# Fitting a nanobody to an SCP2 domain-containing protein

An exposed hydrophobic patch with a polar rim poses a chemical problem: a binder must cover the oily side chains without leaving the polar groups short of partners. Here the patch belonged to an SCP2 domain-containing protein from Nitrososphaerota, and the binder was a nanobody. All structures and binding effects described here were computed, not measured.

Target: MVNKSLSALRELVALASEKPLIKMRTARMVKTFQFKPSDSPPYYLQIVNGVLKVGEGEATNPVATIIATDEDLAGIIKGNVDPVQLFFAGRVKVQGSLFDAQELATILRDAAR

Starting nanobody: EVQLVESGGGLVQAGESLRLSCAASGSIFPLIFQGWYRQPPGKQREGVAAILGEDTIYYAESVKGRFAISKANAKNTVYLQMNSLRPEDTAVYYCKVNDDEGEYWGQGTQVTVSS

Folding the sequences together gives this model.
Amino acid sequence: MVNKSLSALRELVALASEKPLIKMRTARMVKTFQFKPSDSPPYYLQIVNGVLKVGEGEATNPVATIIATDEDLAGIIKGNVDPVQLFFAGRVKVQGSLFDAQELATILRDAAR
Amino acid sequence: EVQLVESGGGLVQAGESLRLSCAASGSIFPLIFQGWYRQPPGKQREGVAAILGEDTIYYAESVKGRFAISKANAKNTVYLQMNSLRPEDTAVYYCKVNDDEGEYWGQGTQVTVSS
């Protein structure tokens, strides 16, 4: 079965490529973010100098790994739920840089608007 | 290694107030997340209040309007002001902090609210 969150991420990336604010926000980033749904296959988001790319599987050197159910990840990516609230509640776990994960959350929220 | 020292718990009557403090020492990185969790008797640990970064604050619905979280950056200390306490607030309260390197928990302080 196709990951709802992966599909949502691919849609969000397509929309984000058309948003000048997102391009400005990410213009100096060279970062990879790993997503590990507890109930679906992993995938990652690579941000390099304003270009966002989605890959399947595991990345080699992610700055942060975000772990949650597929449904919770889809809600975060679509902008339907505050990821910090889910982190507070223990429904999202972050391995690696919490600073970078917060930056990602802001980018996802802004891209979904 | 980050060390957390919690204080301020105790036994109080319903309707009274308590103030918890959690001082962090030994961190060489800025604290990114500072929060309070509680474990009621026989139940799983649950979030109570948290500060992310400088001023993003979250509360559990059950404590909104009664509890207030604050911090003193110069002291690496987070506080929880607990007003209008109820018997269901009875729990062991834990401080949790994160820096960019890790997650650290306090030892817990008991809060007991009698009816």

Numbering runs sequentially along each chain, without an antibody scheme. The target's helices supplied Val84, Phe87, Phe88, Leu98 and Phe99, alongside polar Gln85 and Gln102, while its loops supplied Asp82 and Ser97.

Every substitution was in the nanobody. Each variant was built on the working design, the best so far, and was dropped unless predicted to surpass it.

## Variant 1

Phe33 to Gln in CDR1 accompanied Ala50 to Gly and Tyr58 to Trp in CDR2. Phe33 had touched target Phe87, and Ala50 target Phe88. Tyr58 had hydrogen-bonded to target Asp82 and lain against Val84, Gln85 and Phe88.

In predicted binding, this was a step backward. No reliable pose emerged, but lost hydrophobic surface or the missing tyrosine hydroxyl could have contributed.

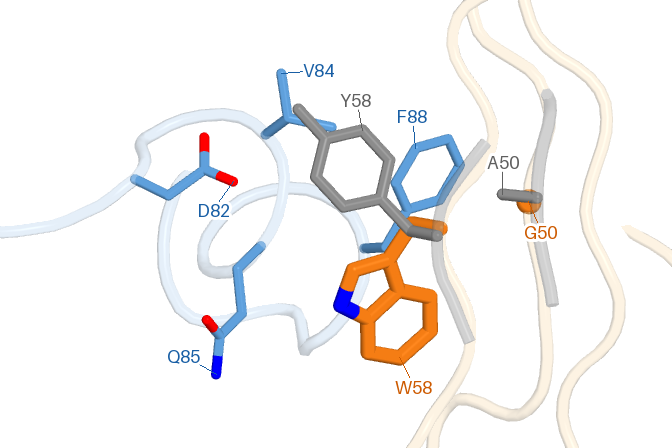
Tyr58 to Trp and Ala50 to Gly by target Asp82, Val84, Gln85 and Phe88, with old side chains gray, new ones orange and target residues blue. Dashes in these pictures mark polar contacts in a single prediction; the discussion ignores those that don't recur across predictions.

## Variant 2

Ile32 to Arg (CDR1) and Leu52 to Asp (CDR2) replaced side chains touching target Leu98 and Phe99, and Val84 and Gln102, respectively.

The pair made the nanobody a poorer predicted binder. Its placement was uncertain, though burying charges against hydrophobic residues is generally costly.

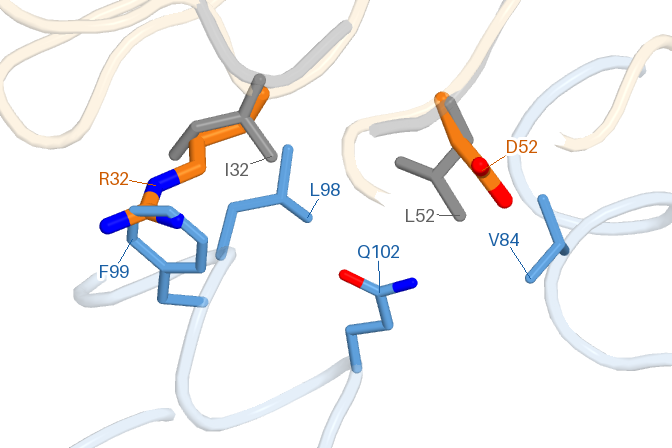
Leu52 to Asp and Ile32 to Arg, overlaid on the earlier pose, by target Val84, Leu98, Phe99 and Gln102.

## Variant 3

Ala50 to Gly removed the methyl against target Phe88, while Asp100 to His, in CDR3, replaced a hydrogen-bond partner of target Ser97.

With both introduced, modelled binding weakened. Without a dependable pose, neither could be singled out.

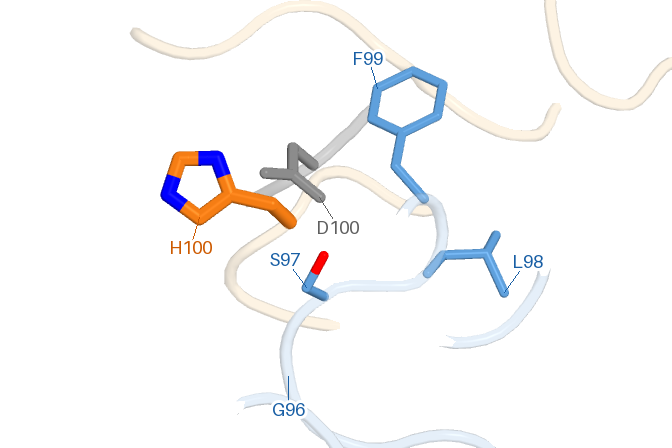
Asp100 to His by target Gly96, Ser97, Leu98 and Phe99.

## Variant 4

Phe33 to Leu and Asp100 to Leu altered the residues meeting target Phe87 and Ser97, respectively.

These substitutions were expected to weaken binding. The complex was not confidently modelled, but leucine's side chain cannot hydrogen-bond as aspartate's did.

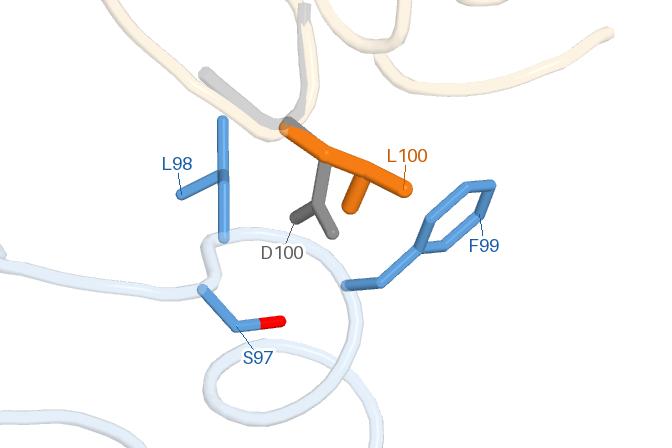
Asp100 to Leu, overlaid on the earlier pose, by target Ser97, Leu98 and Phe99.

## Variant 5

Asp55 to Thr and Thr56 to Arg changed CDR2 residues that had no steady target contact.

In predicted binding, this was an improvement, and the variant became the working design. Arg56 formed a salt bridge with target Asp82 and touched Val84, while the nanobody's Phe33 gained contact with target Phe88. Charge pairing at the rim was the likeliest reason, although Thr55, which made no lasting contact, may have helped by removing a negative charge.

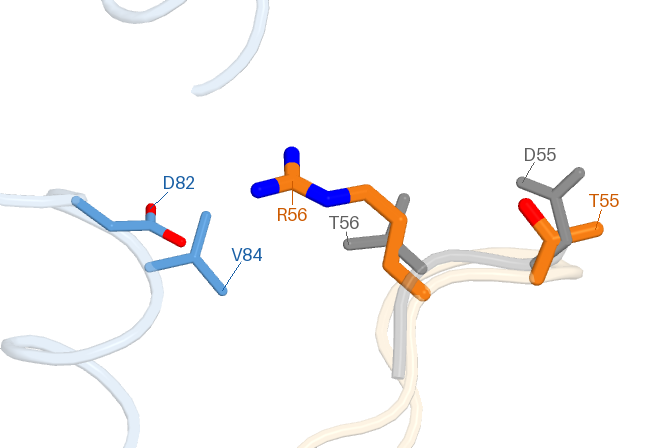
Thr56 to Arg and Asp55 to Thr by target Asp82 and Val84.

## Variant 6

Ile32 to Val, Leu52 to Asp and Tyr58 to Phe came together. The old residues had touched target Leu98, Val84 and Gln102, and the stretch from Asp82 to Phe88, respectively.

The modelled nanobody bound far worse and had no trustworthy pose. Possible causes included a charge beside target Val84 and loss of the hydroxyl serving target Asp82.

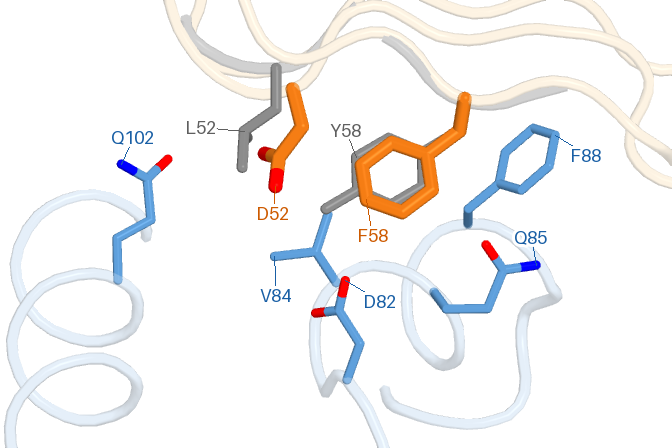
Tyr58 to Phe and Leu52 to Asp, overlaid on the earlier pose, by target Asp82, Val84, Phe88 and Gln102.

## Variant 7

Ile32 to Leu reshaped a contact with target Leu98. Asp100 to Ile replaced a residue now hydrogen-bonded to target Ser97 and the backbone of Leu98 and Phe99.

Once both were introduced, predicted binding weakened sharply. The pose was unresolved, but losing those hydrogen bonds seemed a likelier cause than exchanging isomers at 32.

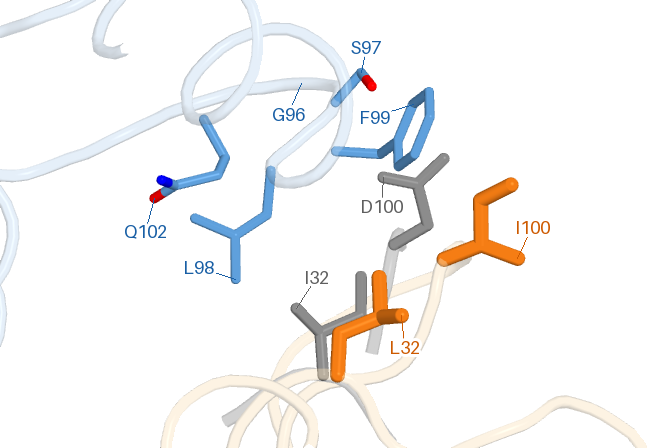
Asp100 to Ile and Ile32 to Leu by target Ser97, Leu98 and Phe99.

## Variant 8

Leu52 to Phe came with Ile57 to Leu (CDR2) and Glu101 to Arg (CDR3). Only Leu52 had steadily touched the target, at Val84 and Gln102.

The set was expected to improve binding greatly and became the working design. Phe52 kept those contacts and reached target Leu98, suggesting that the ring filled the space better. Leu57 and Arg101 made no steady contact, though their contributions could not be excluded.

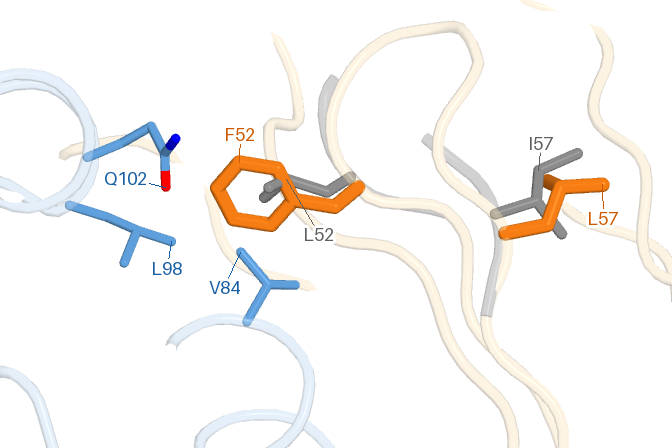
Leu52 to Phe and Ile57 to Leu by target Val84, Leu98 and Gln102.

## Variant 9

Phe33 to Tyr, Phe52 to Leu and Arg56 to Gln altered contacts with target Phe87 and Phe88, the surface around Leu98, and Asp82, respectively.

Predicted binding took a step backward. Tyr33 lost target Phe88, Leu52 lost Leu98 and Gln56 lost the salt bridge. The nanobody's Tyr37 and Tyr58 also loosened against target Phe88 and Asp82, so the cost was probably shared.

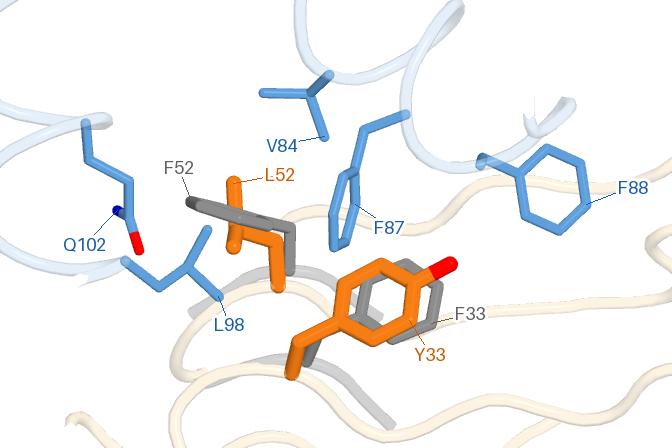
Phe52 to Leu and Phe33 to Tyr by target Val84, Phe87, Phe88 and Leu98.

## Variant 10

Phe52 to Val shortened the side chain spanning target Val84, Leu98 and Gln102. Asp100 to Leu replaced the hydrogen-bond partner of target Ser97 through Phe99.

The pair made predicted binding far worse. Val52 reached only target Val84, and Leu100 held no steady contact. Backbone amides offer hydrogen bonds, which likely explains why a hydrocarbon suited them poorly.

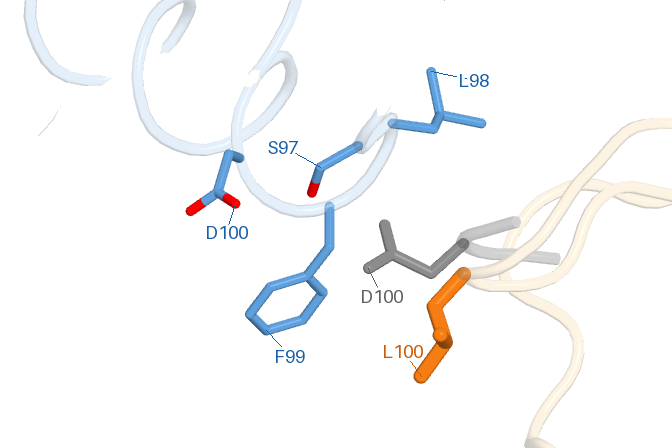
Asp100 to Leu by the target's Ser97, Leu98, Phe99 and its own Asp100.

## Variant 11

Phe52 to Ser and Tyr58 to Ser removed the rings flanking target Val84.

With these introduced, computed binding fell steeply. Ser52 hydrogen-bonded to target Gln102, while Ser58 bonded to Gln85 and touched Phe88. The new bonds apparently could not repay the lost coverage of Val84 and the lost bond to Asp82.

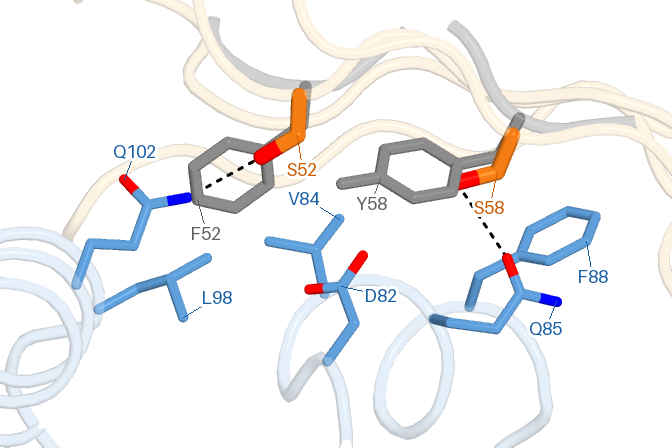
Tyr58 to Ser and Phe52 to Ser by target Asp82, Val84, Gln85, Phe88 and Gln102.

## Variant 12

Arg56 to Gln and Tyr58 to Trp replaced both polar partners of target Asp82.

This was expected to weaken binding greatly. No convincing pose was found, but the carboxylate may have been left poorly satisfied.

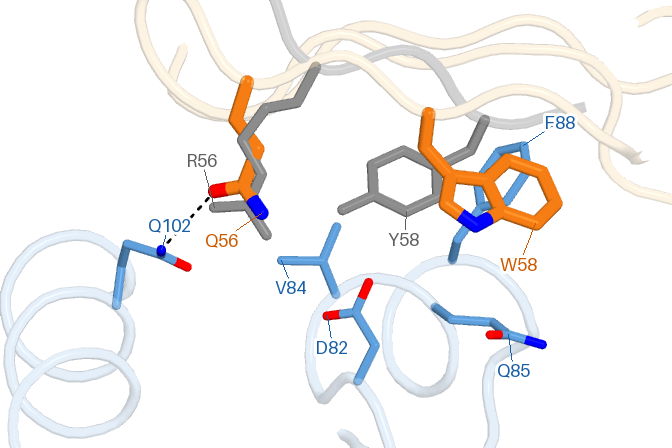
Tyr58 to Trp and Arg56 to Gln by target Asp82, Val84, Gln85 and Phe88.

## Variant 13

Phe33 to Leu and Tyr58 to Glu replaced rings that had both touched target Phe88, with Tyr58 also bonded to Asp82.

In modelled binding, this was a large step backward. Leu33 retained only target Phe87. Glu58 touched target Val84 and Phe88 but brought negative charge near Asp82, probably causing repulsion.

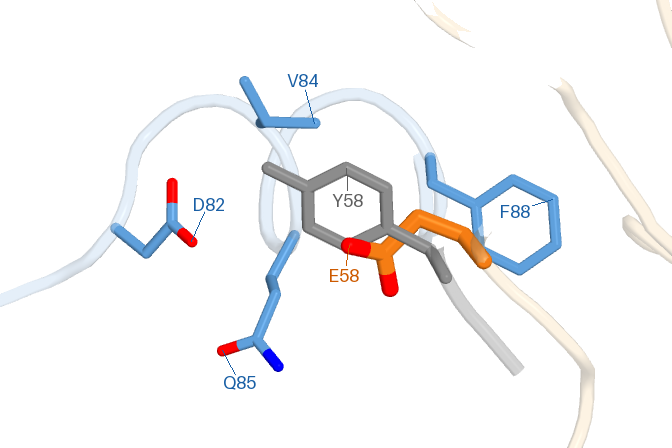
Tyr58 to Glu by target Asp82, Val84, Gln85 and Phe88.

## Variant 14

Ala50 to Tyr, Phe52 to Asp and Tyr58 to Ala remade the CDR2 surface over target Val84 and Phe88.

The result was a far poorer predicted binder, with no settled pose. Crowding at 50 and the loss of rings at 52 and 58 were plausible causes.

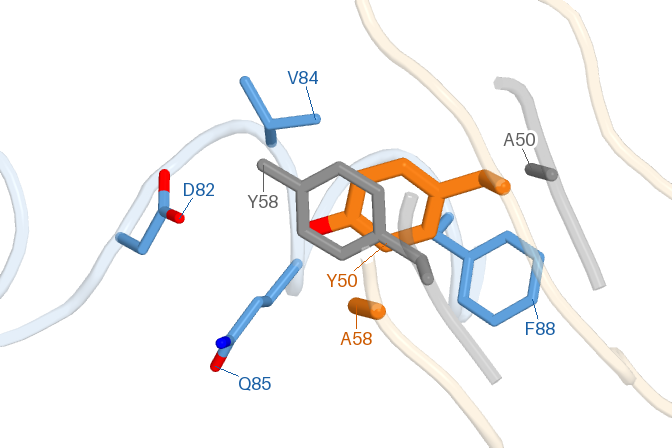
Tyr58 to Ala and Ala50 to Tyr by target Asp82, Val84, Gln85 and Phe88.

## Variant 15

Phe33 to Ile and Tyr58 to Asn replaced rings touching target Phe88. Asn98 to Phe, in CDR3, replaced a residue against target Phe87 and Leu98.

With all three introduced, predicted binding weakened greatly. The pose was doubtful, but the added ring apparently did not offset those removed.

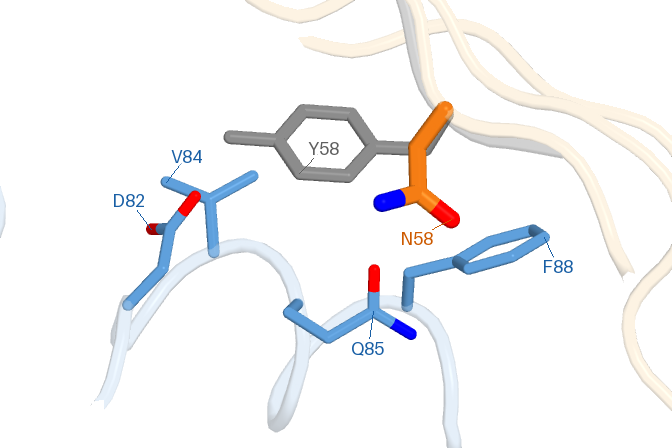
Tyr58 to Asn, overlaid on the earlier pose, by target Asp82, Val84, Gln85 and Phe88.

## Variant 16

Phe33 to Tyr and Asn98 to Tyr changed residues that shared target Phe87 and also touched Phe88 and Leu98, respectively.

The pair was expected to weaken binding. Tyr98 kept its contacts and hydrogen-bonded to the backbone of target Val94 and Gly96. However, Tyr33 lost target Phe88, and the nanobody's Asp100 lost its bond to target Phe99, which may have outweighed the gains.

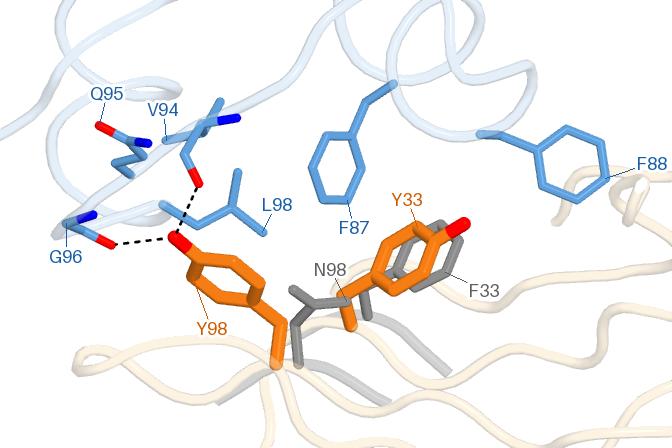
Asn98 to Tyr and Phe33 to Tyr by target Phe87, Phe88, Val94, Gly96 and Leu98.

## Variant 17

Phe29 to Glu (CDR1) and Gly102 to Asn (CDR3) changed residues without steady target contacts.

Predicted binding improved, and this became the working design. Neither new residue engaged the target, but the nanobody's Asp100 gained a backbone-to-backbone bond with target Leu98, and its Arg101 met target Ser97. Framework Tyr37 lost its packing against target Phe88. CDR3 may have settled differently, though the contacts did not show why.

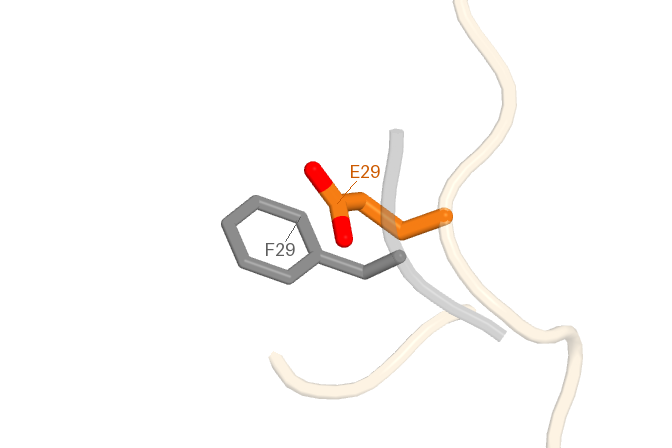
Phe29 to Glu, with no target residue near enough to draw.

## Variant 18

Phe33 to Ile replaced the ring against target Phe87 and Phe88, while Tyr59 to Trp changed a CDR2 residue that only grazed Phe88.

The modelled nanobody bound worse. Trp59 remained peripheral and Ile33 kept only target Phe87, suggesting that the shorter side chain lacked reach.

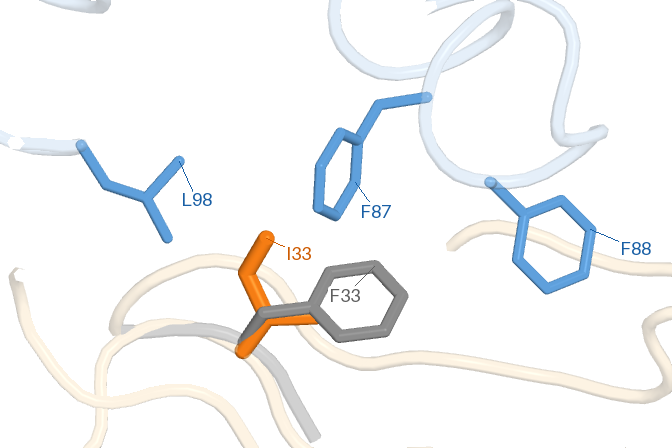
Phe33 to Ile by target Phe87, Phe88 and Leu98.

## Variant 19

Phe33 to Leu and Tyr58 to Lys again replaced rings touching target Phe88, including the one bonded to Asp82.

With both introduced, predicted binding weakened greatly. Lys58 formed a salt bridge with target Asp82 and still touched Val84, Gln85 and Phe88, while the nanobody's Arg56 and Arg101 gained contacts with target Val84 and Gly96. Leu33 lost target Phe88. The contacts hardly explained so large a drop, but flexible chains may cover this surface less well than rings.

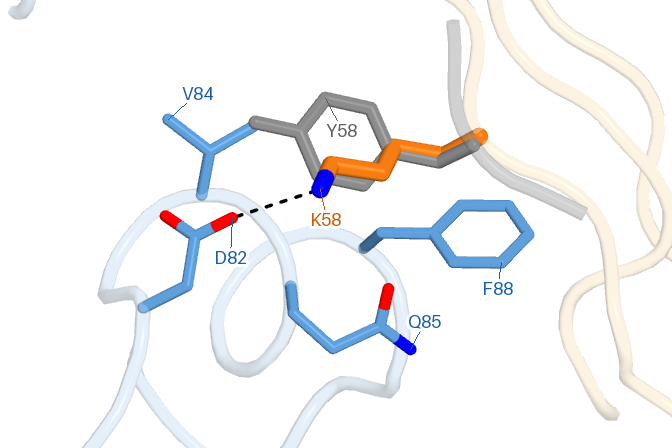
Tyr58 to Lys by target Asp82, Val84, Gln85 and Phe88.

## The resulting design

Variant 17 was the best overall, with a confidently modelled interface and far better predicted binding than the start. It carried Phe29 to Glu, Leu52 to Phe, Asp55 to Thr, Thr56 to Arg, Ile57 to Leu, Glu101 to Arg and Gly102 to Asn.

Final nanobody: EVQLVESGGGLVQAGESLRLSCAASGSIEPLIFQGWYRQPPGKQREGVAAIFGETRLYYAESVKGRFAISKANAKNTVYLQMNSLRPEDTAVYYCKVNDDRNEYWGQGTQVTVSS

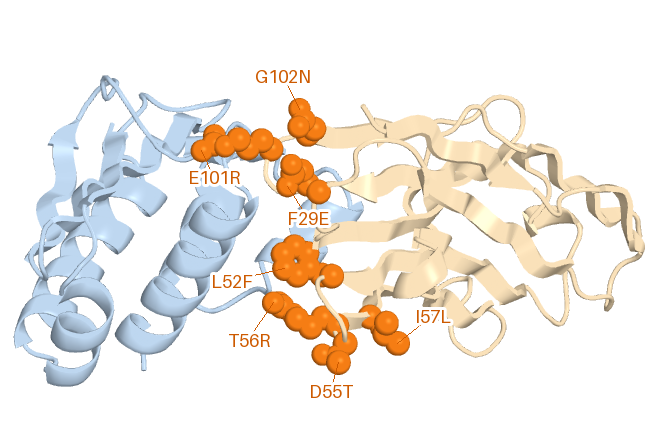
The final complex, with the target pale blue, the nanobody pale orange and substituted side chains as orange spheres.

## What this target wants from a binder

Because substitutions always came in groups, each preference is an inference. Over the hydrophobic center, the predictions favored rings: Phe33 across target Phe87 and Phe88, and Phe52 against target Val84 and Gln102, although its reach to Leu98 did not persist in the final model. Tyr58 combined a ring for target Val84, Gln85 and Phe88 with a hydroxyl for Asp82. Supporting contacts came from Ile32 on target Phe99, Asn98 on target Leu98, and small Ala50 on target Phe88, whose backbone hydrogen-bonded to Tyr37.

At the rim, the predictions favored polar partners: positive Arg56 for target Asp82, and Asp100 for target Ser97 and the adjoining backbone. They disfavored smaller or charged residues at 52, acid at 58, hydrocarbons at 100, and trading away Phe33 or Tyr58, even when the variant gained new polar bonds.